Client: How does a binder grip an exposed greasy patch while also satisfying the charges and backbone groups around it? That is the problem on this PTS EIIB type-4 domain-containing protein from the Terrabacteria group.

The target sequence is: MSVKNLVFTRIDDRLIHGQVMTAWIHQFPECAHIMVVDDQVSRDPFMTKMFQLLLPEGTSIETLSVEDAAPKLKEGLPKQTILLVKFPLTIQRLVDAGVDIDFVNIGGMGMSAGRQRFYKNISASPAEREILKELVSKGIKVEIRIVPANNAVSVEGLLRK

The starting minibinder, 93 residues long, is: RTFREALFHILKAMNLTDEEANEVVEEALGAPDAKDAKKVIERFLRAHRRKLEKKLKKAGGERAKEIRDQIGKAERFHGYGLDQWIDDLKAEQ

Computed backbone of the complex, before any changes:
Amino acid sequence: MSVKNLVFTRIDDRLIHGQVMTAWIHQFPECAHIMVVDDQVSRDPFMTKMFQLLLPEGTSIETLSVEDAAPKLKEGLPKQTILLVKFPLTIQRLVDAGVDIDFVNIGGMGMSAGRQRFYKNISASPAEREILKELVSKGIKVEIRIVPANNAVSVEGLLRK
Amino acid sequence: RTFREALFHILKAMNLTDEEANEVVEEALGAPDAKDAKKVIERFLRAHRRKLEKKLKKAGGERAKEIRDQIGKAERFHGYGLDQWIDDLKAEQ
Repeated sequence: MSVKNLVFTRIDDRLIHGQVMTAWIHQFPECAHIMVVDDQVSRDPFMTKMFQLLLPEGTSIETLSVEDAAPKLKEGLPKQTILLVKFPLTIQRLVDAGVDIDFVNIGGMGMSAGRQRFYKNISASPAEREILKELVSKGIKVEIRIVPANNAVSVEGLLRK
Repeated sequence: RTFREALFHILKAMNLTDEEANEVVEEALGAPDAKDAKKVIERFLRAHRRKLEKKLKKAGGERAKEIRDQIGKAERFHGYGLDQWIDDLKAEQ
């Protein structure tokens, strides 16, 4: 079964992208909580404070390691939550820990060392492409959609090319 | 929350005094557009990191750890917060 109260899961290598993130929050009228899962960010209270200051008032955020996030996600969330991660690897680690993620949005994977162009402004390393293949093979719907106004592009379709 | 308020509180979380934070905020908001405001903040961040790095060379032990933490905050704001802040400013102009 899918994770209770998980309404949206997004990969964005810059995590909080102001107007873009606000636009996504507005797609979920009952959602006012963001869970960031990243082992390094979770150890950094300044990052959490900075992100809170950049989000609309009334929106809460927590930052957790994979180890701490996995049991919370498996148990089910007490309120509607957007899950936000930097890397496909983080999603894979959650899934491997038994978290029943059924949908992943790719919003930001920019060009950097080791990555190659995957689709328009989305880049992925060979290892990241293999992770995306594994997620799709497990029946997880993976889509590229930077802003809500864009049409979604299926990653499964792109991987067959 | 306004861009002024967000930037001020981020700078305060970076351990700037009220006076230091207000000076950066006023200079950034006085810039003619978002691109120039970004340059103001980047110039501040580079100078701030440079000052902290000089202090770090003279420090040891716990003081050195404190200074490294402050450098890291400036780097994280530059890499994560600044891009977000500039995007929001462009949307309002």

Consultant: The target's helical residues Phe46, Met47, Met50, Phe51, Leu53 and Leu54 form the patch. Nearby loops supply charged Arg14, Asp44, Glu57 and Lys86, along with backbone groups around Gly18. The binder meets them mainly through helices 1 and 4. All the structures and binding effects here are computed, and confirming them would take experiments.

Client: Binder Ile10, in helix 1, rests against target Met50, Leu53 and Leu54. What does I10F do?

Consultant: Computed binding goes down sharply from the starting design. The binder cannot be placed reliably, so its new contacts are unknown. Phenylalanine is still hydrophobic, but its rigid ring may be too bulky for this space.

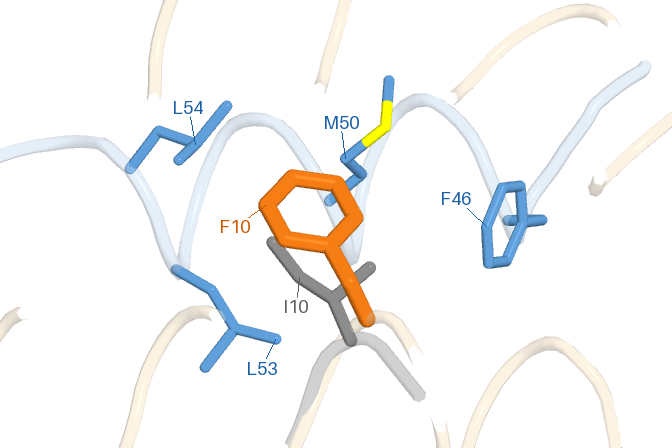
I10F is overlaid on the earlier pose near target Phe46, Met50, Leu53 and Leu54, with the old side chain gray, the new one orange and target residues blue. Only one of the repeated predictions is pictured each time, with dashes for its possible hydrogen bonds; the text follows the consensus of the predictions, so the two can differ.

Client: In the binder's opening loop, Arg1 touches target Leu53 and Glu57. How about R1E?

Consultant: The modelled interaction gets weaker. Glu1 finds no lasting partner, and binder Ile10 loses touch with target Leu54. A shorter, negative side chain probably sits poorly beside Glu57.

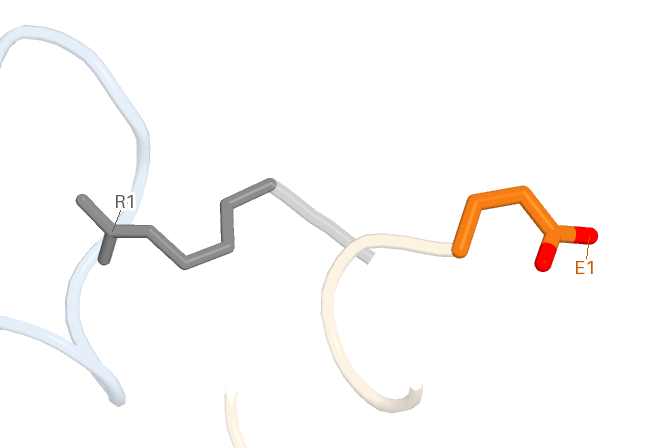
R1E is shown with the old binder overlaid on the new pose and no target residue near enough to draw.

Client: Binder Arg76, in helix 4, forms a salt bridge with target Asp44 and lies against Phe46 and Met47. What happens with R76A?

Consultant: The modelled interface deteriorates badly, leaving no dependable binding geometry. Alanine suits a helix, so the likelier cause is the loss of a long side chain that reaches the target.

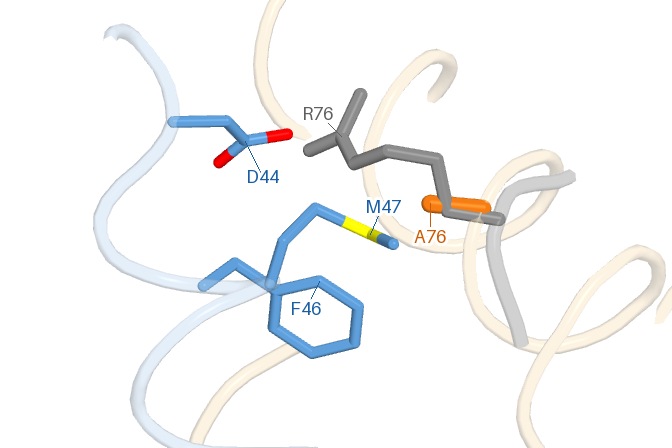
R76A is shown with target Asp44, Phe46 and Met47.

Client: One turn earlier, binder Lys73 leans on target Phe46. And K73I?

Consultant: That design has a much weaker modelled interaction and an uncertain placement. Lysine's flexible carbon chain can lie along a ring. Isoleucine branches at its beta carbon, next to the backbone, and may be unable to follow that path.

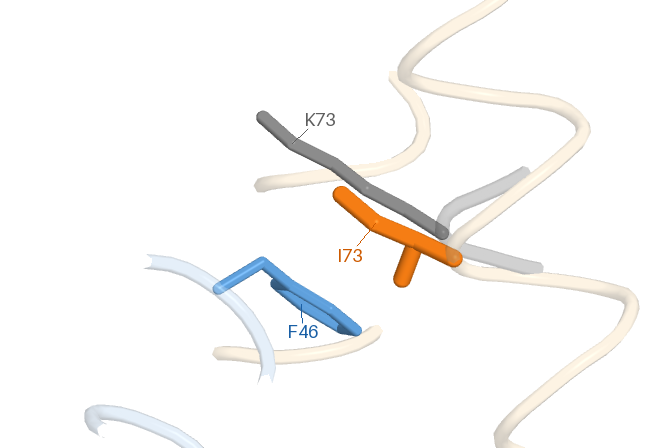
K73I is overlaid on the earlier pose beside target Phe46.

Client: What if R76V replaces the arginine spanning target Asp44, Phe46 and Met47?

Consultant: Computed binding goes far down, with no trustworthy arrangement to inspect. Valine offers more hydrophobic surface than alanine, but presumably still lacks the reach.

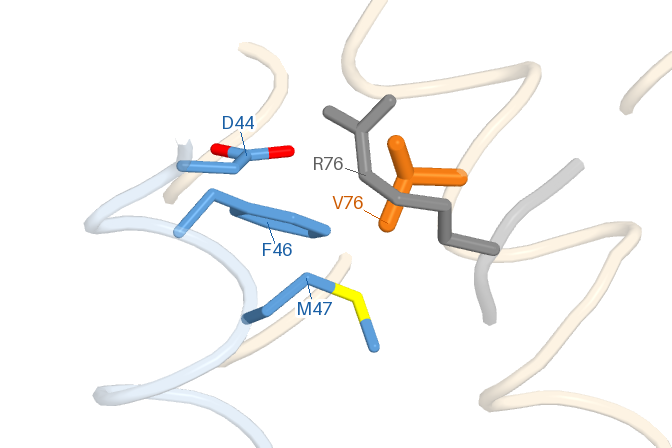
R76V appears alongside target Asp44, Phe46 and Met47.

Client: And R76Y, exchanging those same arginine contacts for an aromatic side chain?

Consultant: Again the modelled interaction gets much weaker, and the docking is unresolved. Size alone seems insufficient. This position may need a flexible chain with a charged tip, which tyrosine cannot imitate.

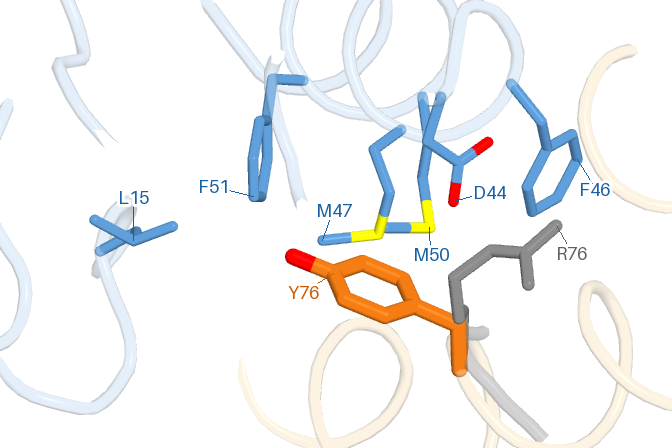
R76Y is overlaid on the earlier pose among target Leu15, Asp44, Phe46, Met47, Met50 and Phe51.

Client: Binder Met14, in helix 1, also touches target Phe46. How does M14V fare?

Consultant: The modelled interface deteriorates severely, and no clear binding mode emerges. Methionine can bend around an aromatic ring, whereas valine is shorter and less comfortable in a helix. Either difference could matter.

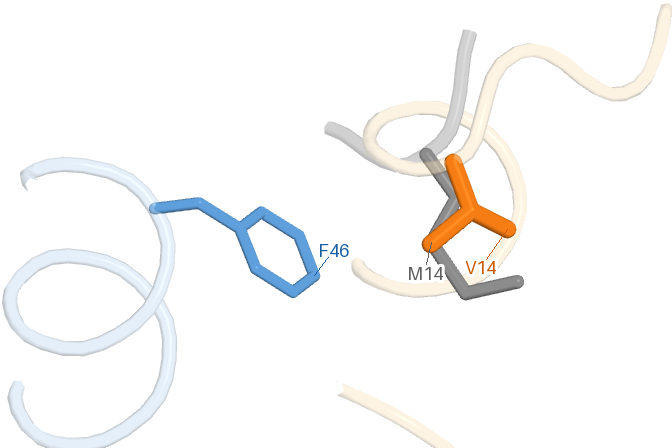
M14V is shown next to target Phe46.

Client: Binder Phe77, in helix 4, meets target Met50. What comes of F77V?

Consultant: Computed binding goes down steeply, and the complex is too uncertain to read contacts from. Aromatic rings pair well with methionine's polarizable sulfur, and valine probably leaves a gap there.

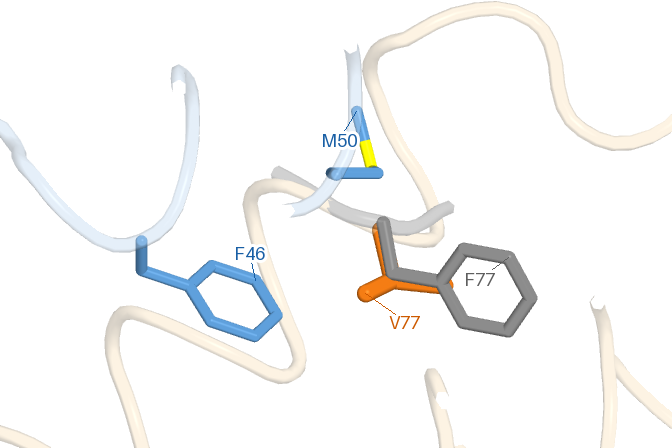
F77V is shown with target Phe46 and Met50.

Client: F77I puts a somewhat larger side chain in place of that ring on target Met50. What then?

Consultant: This too makes the modelled interaction far weaker than in the starting design, with no settled placement. One extra carbon apparently cannot replace the ring's broad face, and isoleucine shares valine's branching.

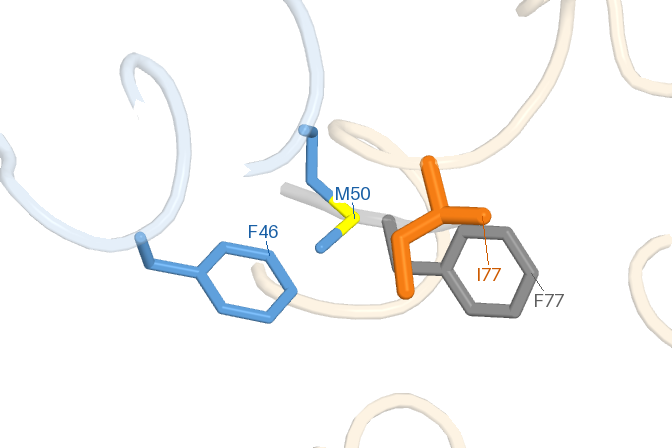
F77I appears beside target Phe46 and Met50.

Client: Back at binder Arg1, next to target Leu53 and Glu57, what does R1M give?

Consultant: The modelled interface deteriorates greatly, and the binder's position becomes doubtful. Arginine is preferred to both replacements, but charge alone cannot explain why neutral methionine fares worse than glutamate. The contacts leave that open.

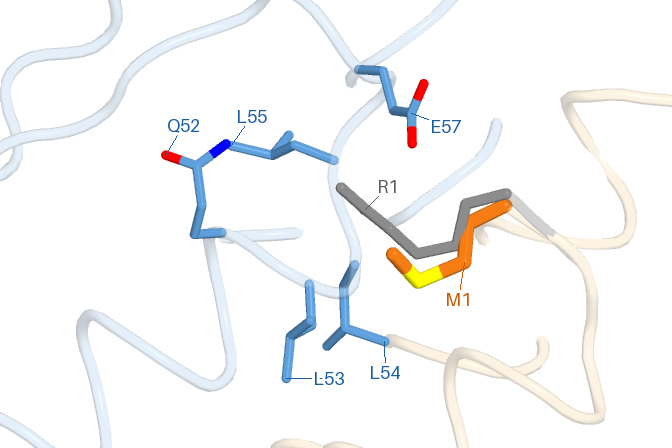
R1M is overlaid on the earlier pose near target Gln52, Leu53, Leu54, Leu55 and Glu57.

Client: I10K changes the isoleucine lying among target Met50, Leu53 and Leu54. What is predicted?

Consultant: Computed binding goes down heavily, without a credible bound arrangement. Burying a charge among those side chains is probably costly. Together with I10F, this suggests a need for both nonpolar character and compact shape.

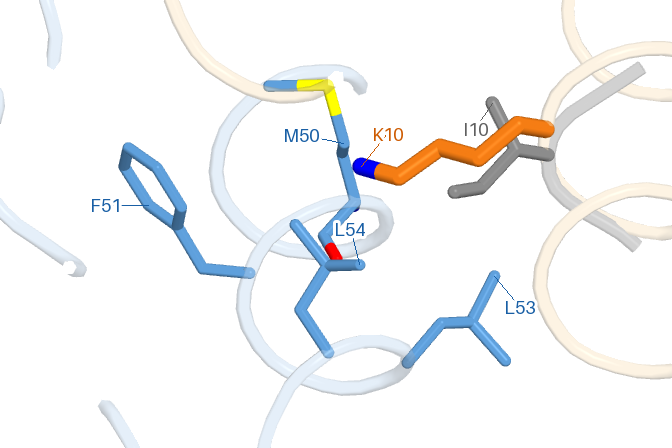
I10K is overlaid on the earlier pose among target Met50, Phe51, Leu53 and Leu54.

Client: Binder Gln84, in helix 4, hydrogen-bonds to the backbone of target Gly18 and touches Leu54. What about Q84S?

Consultant: The modelled interface improves, and this design replaces the start as the current lead. Ser84 hydrogen-bonds to the backbone of target Ile16 and touches His17, while binder Phe77 gains contact with target Phe46. A shorter polar side chain may let the helix settle closer to the loop.

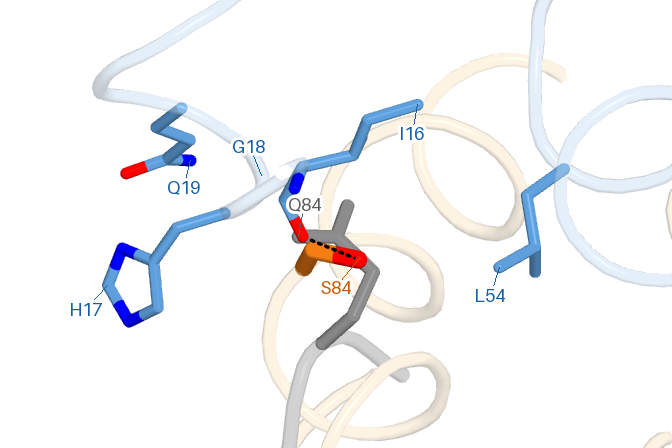
Q84S is shown with target Ile16, His17, Gly18, Gln19 and Leu54.

Client: With Ser84 kept, what does K73V do where lysine lies on target Phe46?

Consultant: Against the current lead, the modelled interaction gets much weaker, and no placement is convincing. As with isoleucine, a short, beta-branched residue may miss the ring or strain the helix. Losing the charge could also contribute.

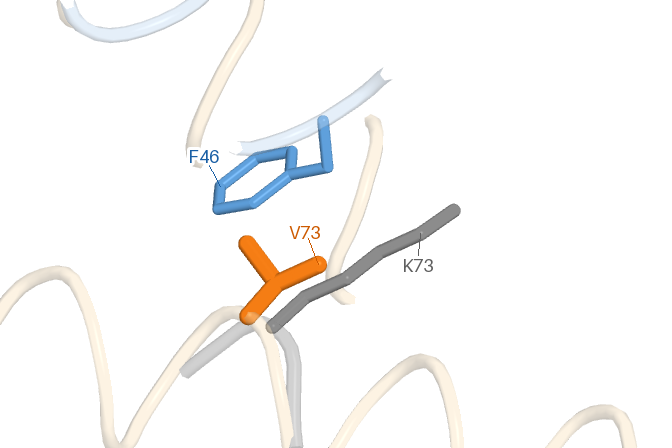
K73V is overlaid on the earlier pose next to target Phe46.

Client: Binder Gly79, in helix 4, only grazes target Arg14. How does G79Y compare?

Consultant: Computed binding goes up, making Q84S/G79Y the current lead. Tyr79 lies against Arg14. Binder Asp88 also gains contact with target Gln19, and binder Ile10 picks up its original contact with target Met50. Aromatic rings suit arginine's flat, charged end, and replacing glycine may also steady the helix.

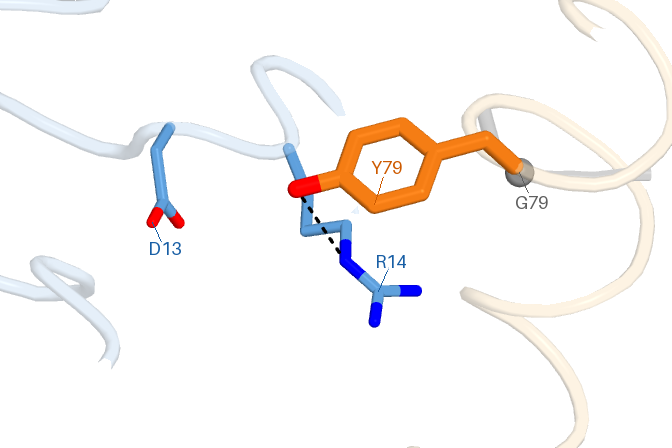
G79Y is shown beside target Asp13 and Arg14.

Client: Binder Trp85, in the same helix, rests on target Leu54. What follows from W85L?

Consultant: The modelled interaction gets stronger, so the current lead becomes Q84S/G79Y/W85L. Leu85 keeps the Leu54 contact. Binder Ser84 now touches Leu54 too and adds a hydrogen bond to the backbone of target Gly18. Binder Asp87 reaches Gly18, although binder Asp88 loses target Gln19. Removing the bulky ring plausibly lets neighboring residues seat better.

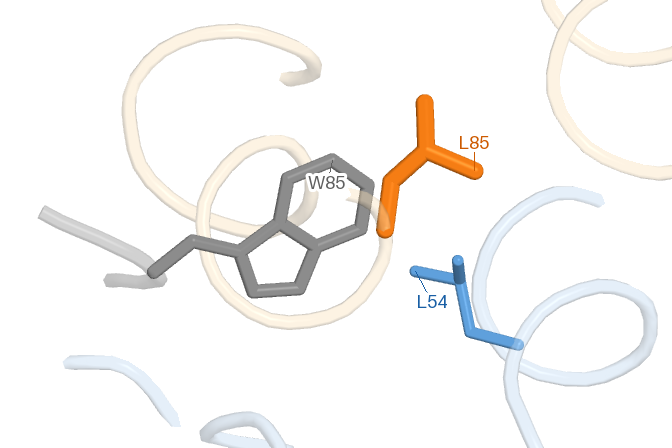
W85L is shown by target Leu54, with the old binder overlaid on the new pose.

Client: Binder Ala13, in helix 1, touches target Phe46. What is the effect of A13E?

Consultant: Computed binding stays about level, and the mutation is not carried forward. Glu13 keeps the Phe46 contact and reaches target Lys49, without a predicted salt bridge. Any attraction may be offset by the cost of pulling water away from the charges.

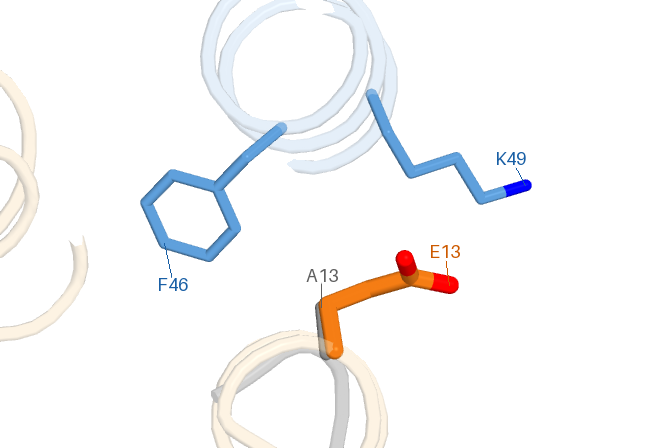
A13E is shown with target Phe46 and Lys49.

Client: Binder Lys55, in helix 3, has no consistent contact with the target. And K55L?

Consultant: The modelled interface is essentially unchanged, so the current lead stands. The new leucine has no regular partner on the target either, probably because it lies outside the binding face.

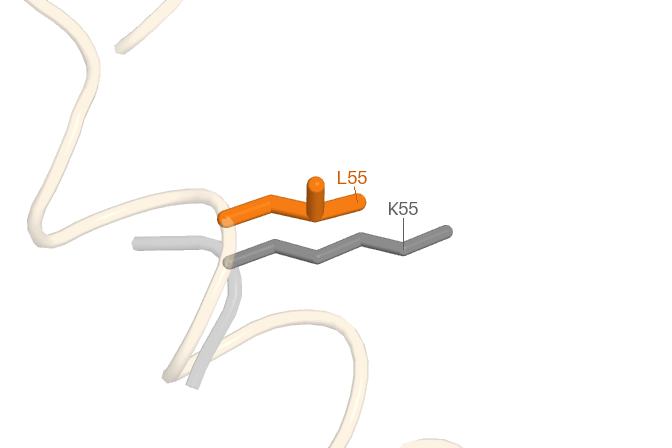
K55L is shown with no target residue close enough to draw.

Client: In the current lead, binder Arg76 bridges to target Asp44 and touches Met47. What does R76E do?

Consultant: The modelled interaction holds about steady, and arginine is retained. Glu76 lies against target Phe46 and Met47 despite bringing a like charge near Asp44. The salt bridge thus seems dispensable here, perhaps because glutamate's flexible stem preserves the packing. However, alanine, valine and tyrosine are judged in the starting design, so the three accumulated mutations might also account for this tolerance.

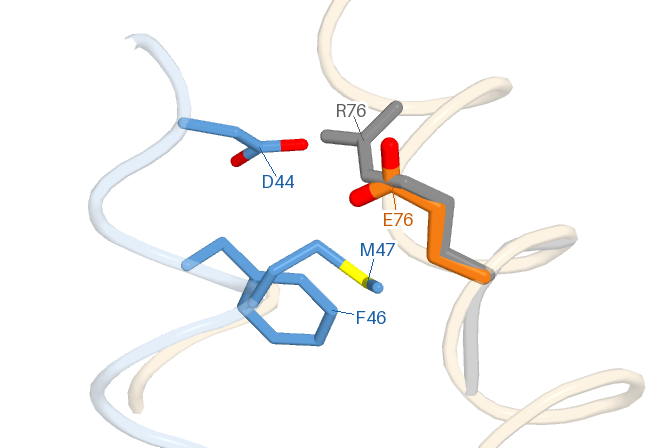
R76E is shown among target Asp44, Phe46 and Met47.

Client: Which design comes out best overall?

Consultant: Q84S/G79Y/W85L, whose modelled interaction is far stronger than the start's and whose interface is predicted with confidence.

Its sequence is: RTFREALFHILKAMNLTDEEANEVVEEALGAPDAKDAKKVIERFLRAHRRKLEKKLKKAGGERAKEIRDQIGKAERFHYYGLDSLIDDLKAEQ

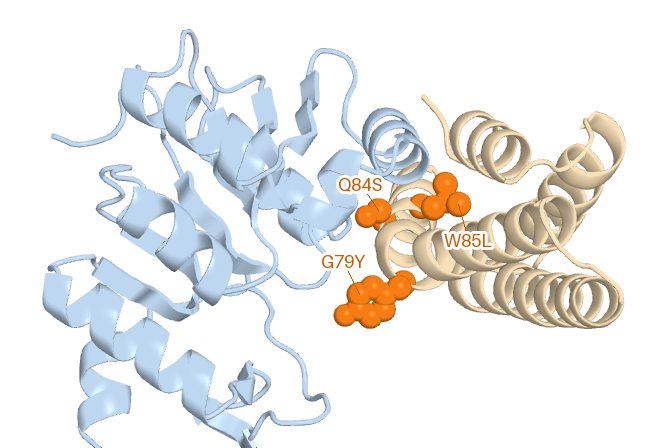
The whole final complex has the target in pale blue and the binder in pale orange, with the Q84S/G79Y/W85L side chains as orange spheres.

Client: So what does this target want from a binder?

Consultant: The predictions favor closely fitted cover for the hydrophobic patch. That means compact, nonpolar Ile10 against target Met50, Leu53 and Leu54, aromatic Phe77 against target Phe46 and Met50, and leucine rather than tryptophan at binder position 85. Long, flexible side chains are preferred at binder positions 14, 73 and 76, around target Phe46 and Met47, as is arginine at position 1 beside target Glu57.

At the rim, they favor small, polar Ser84 bonding to the target's loop backbone, and aromatic Tyr79 against target Arg14. Binder Tyr80 also spans the patch and rim, hydrogen-bonding to target Lys86, while binder Asp83 pairs with target Arg14 and binder Asp87 hydrogen-bonds to target Gln19, though no mutation tests those three.

On the binder, the predictions argue against beta-branched replacements at 14, 73, 76 and 77, alanine or tyrosine at 76, a ring or a charge at 10, and giving up Arg1. They favor matching shape and reach over simply adding hydrophobic surface.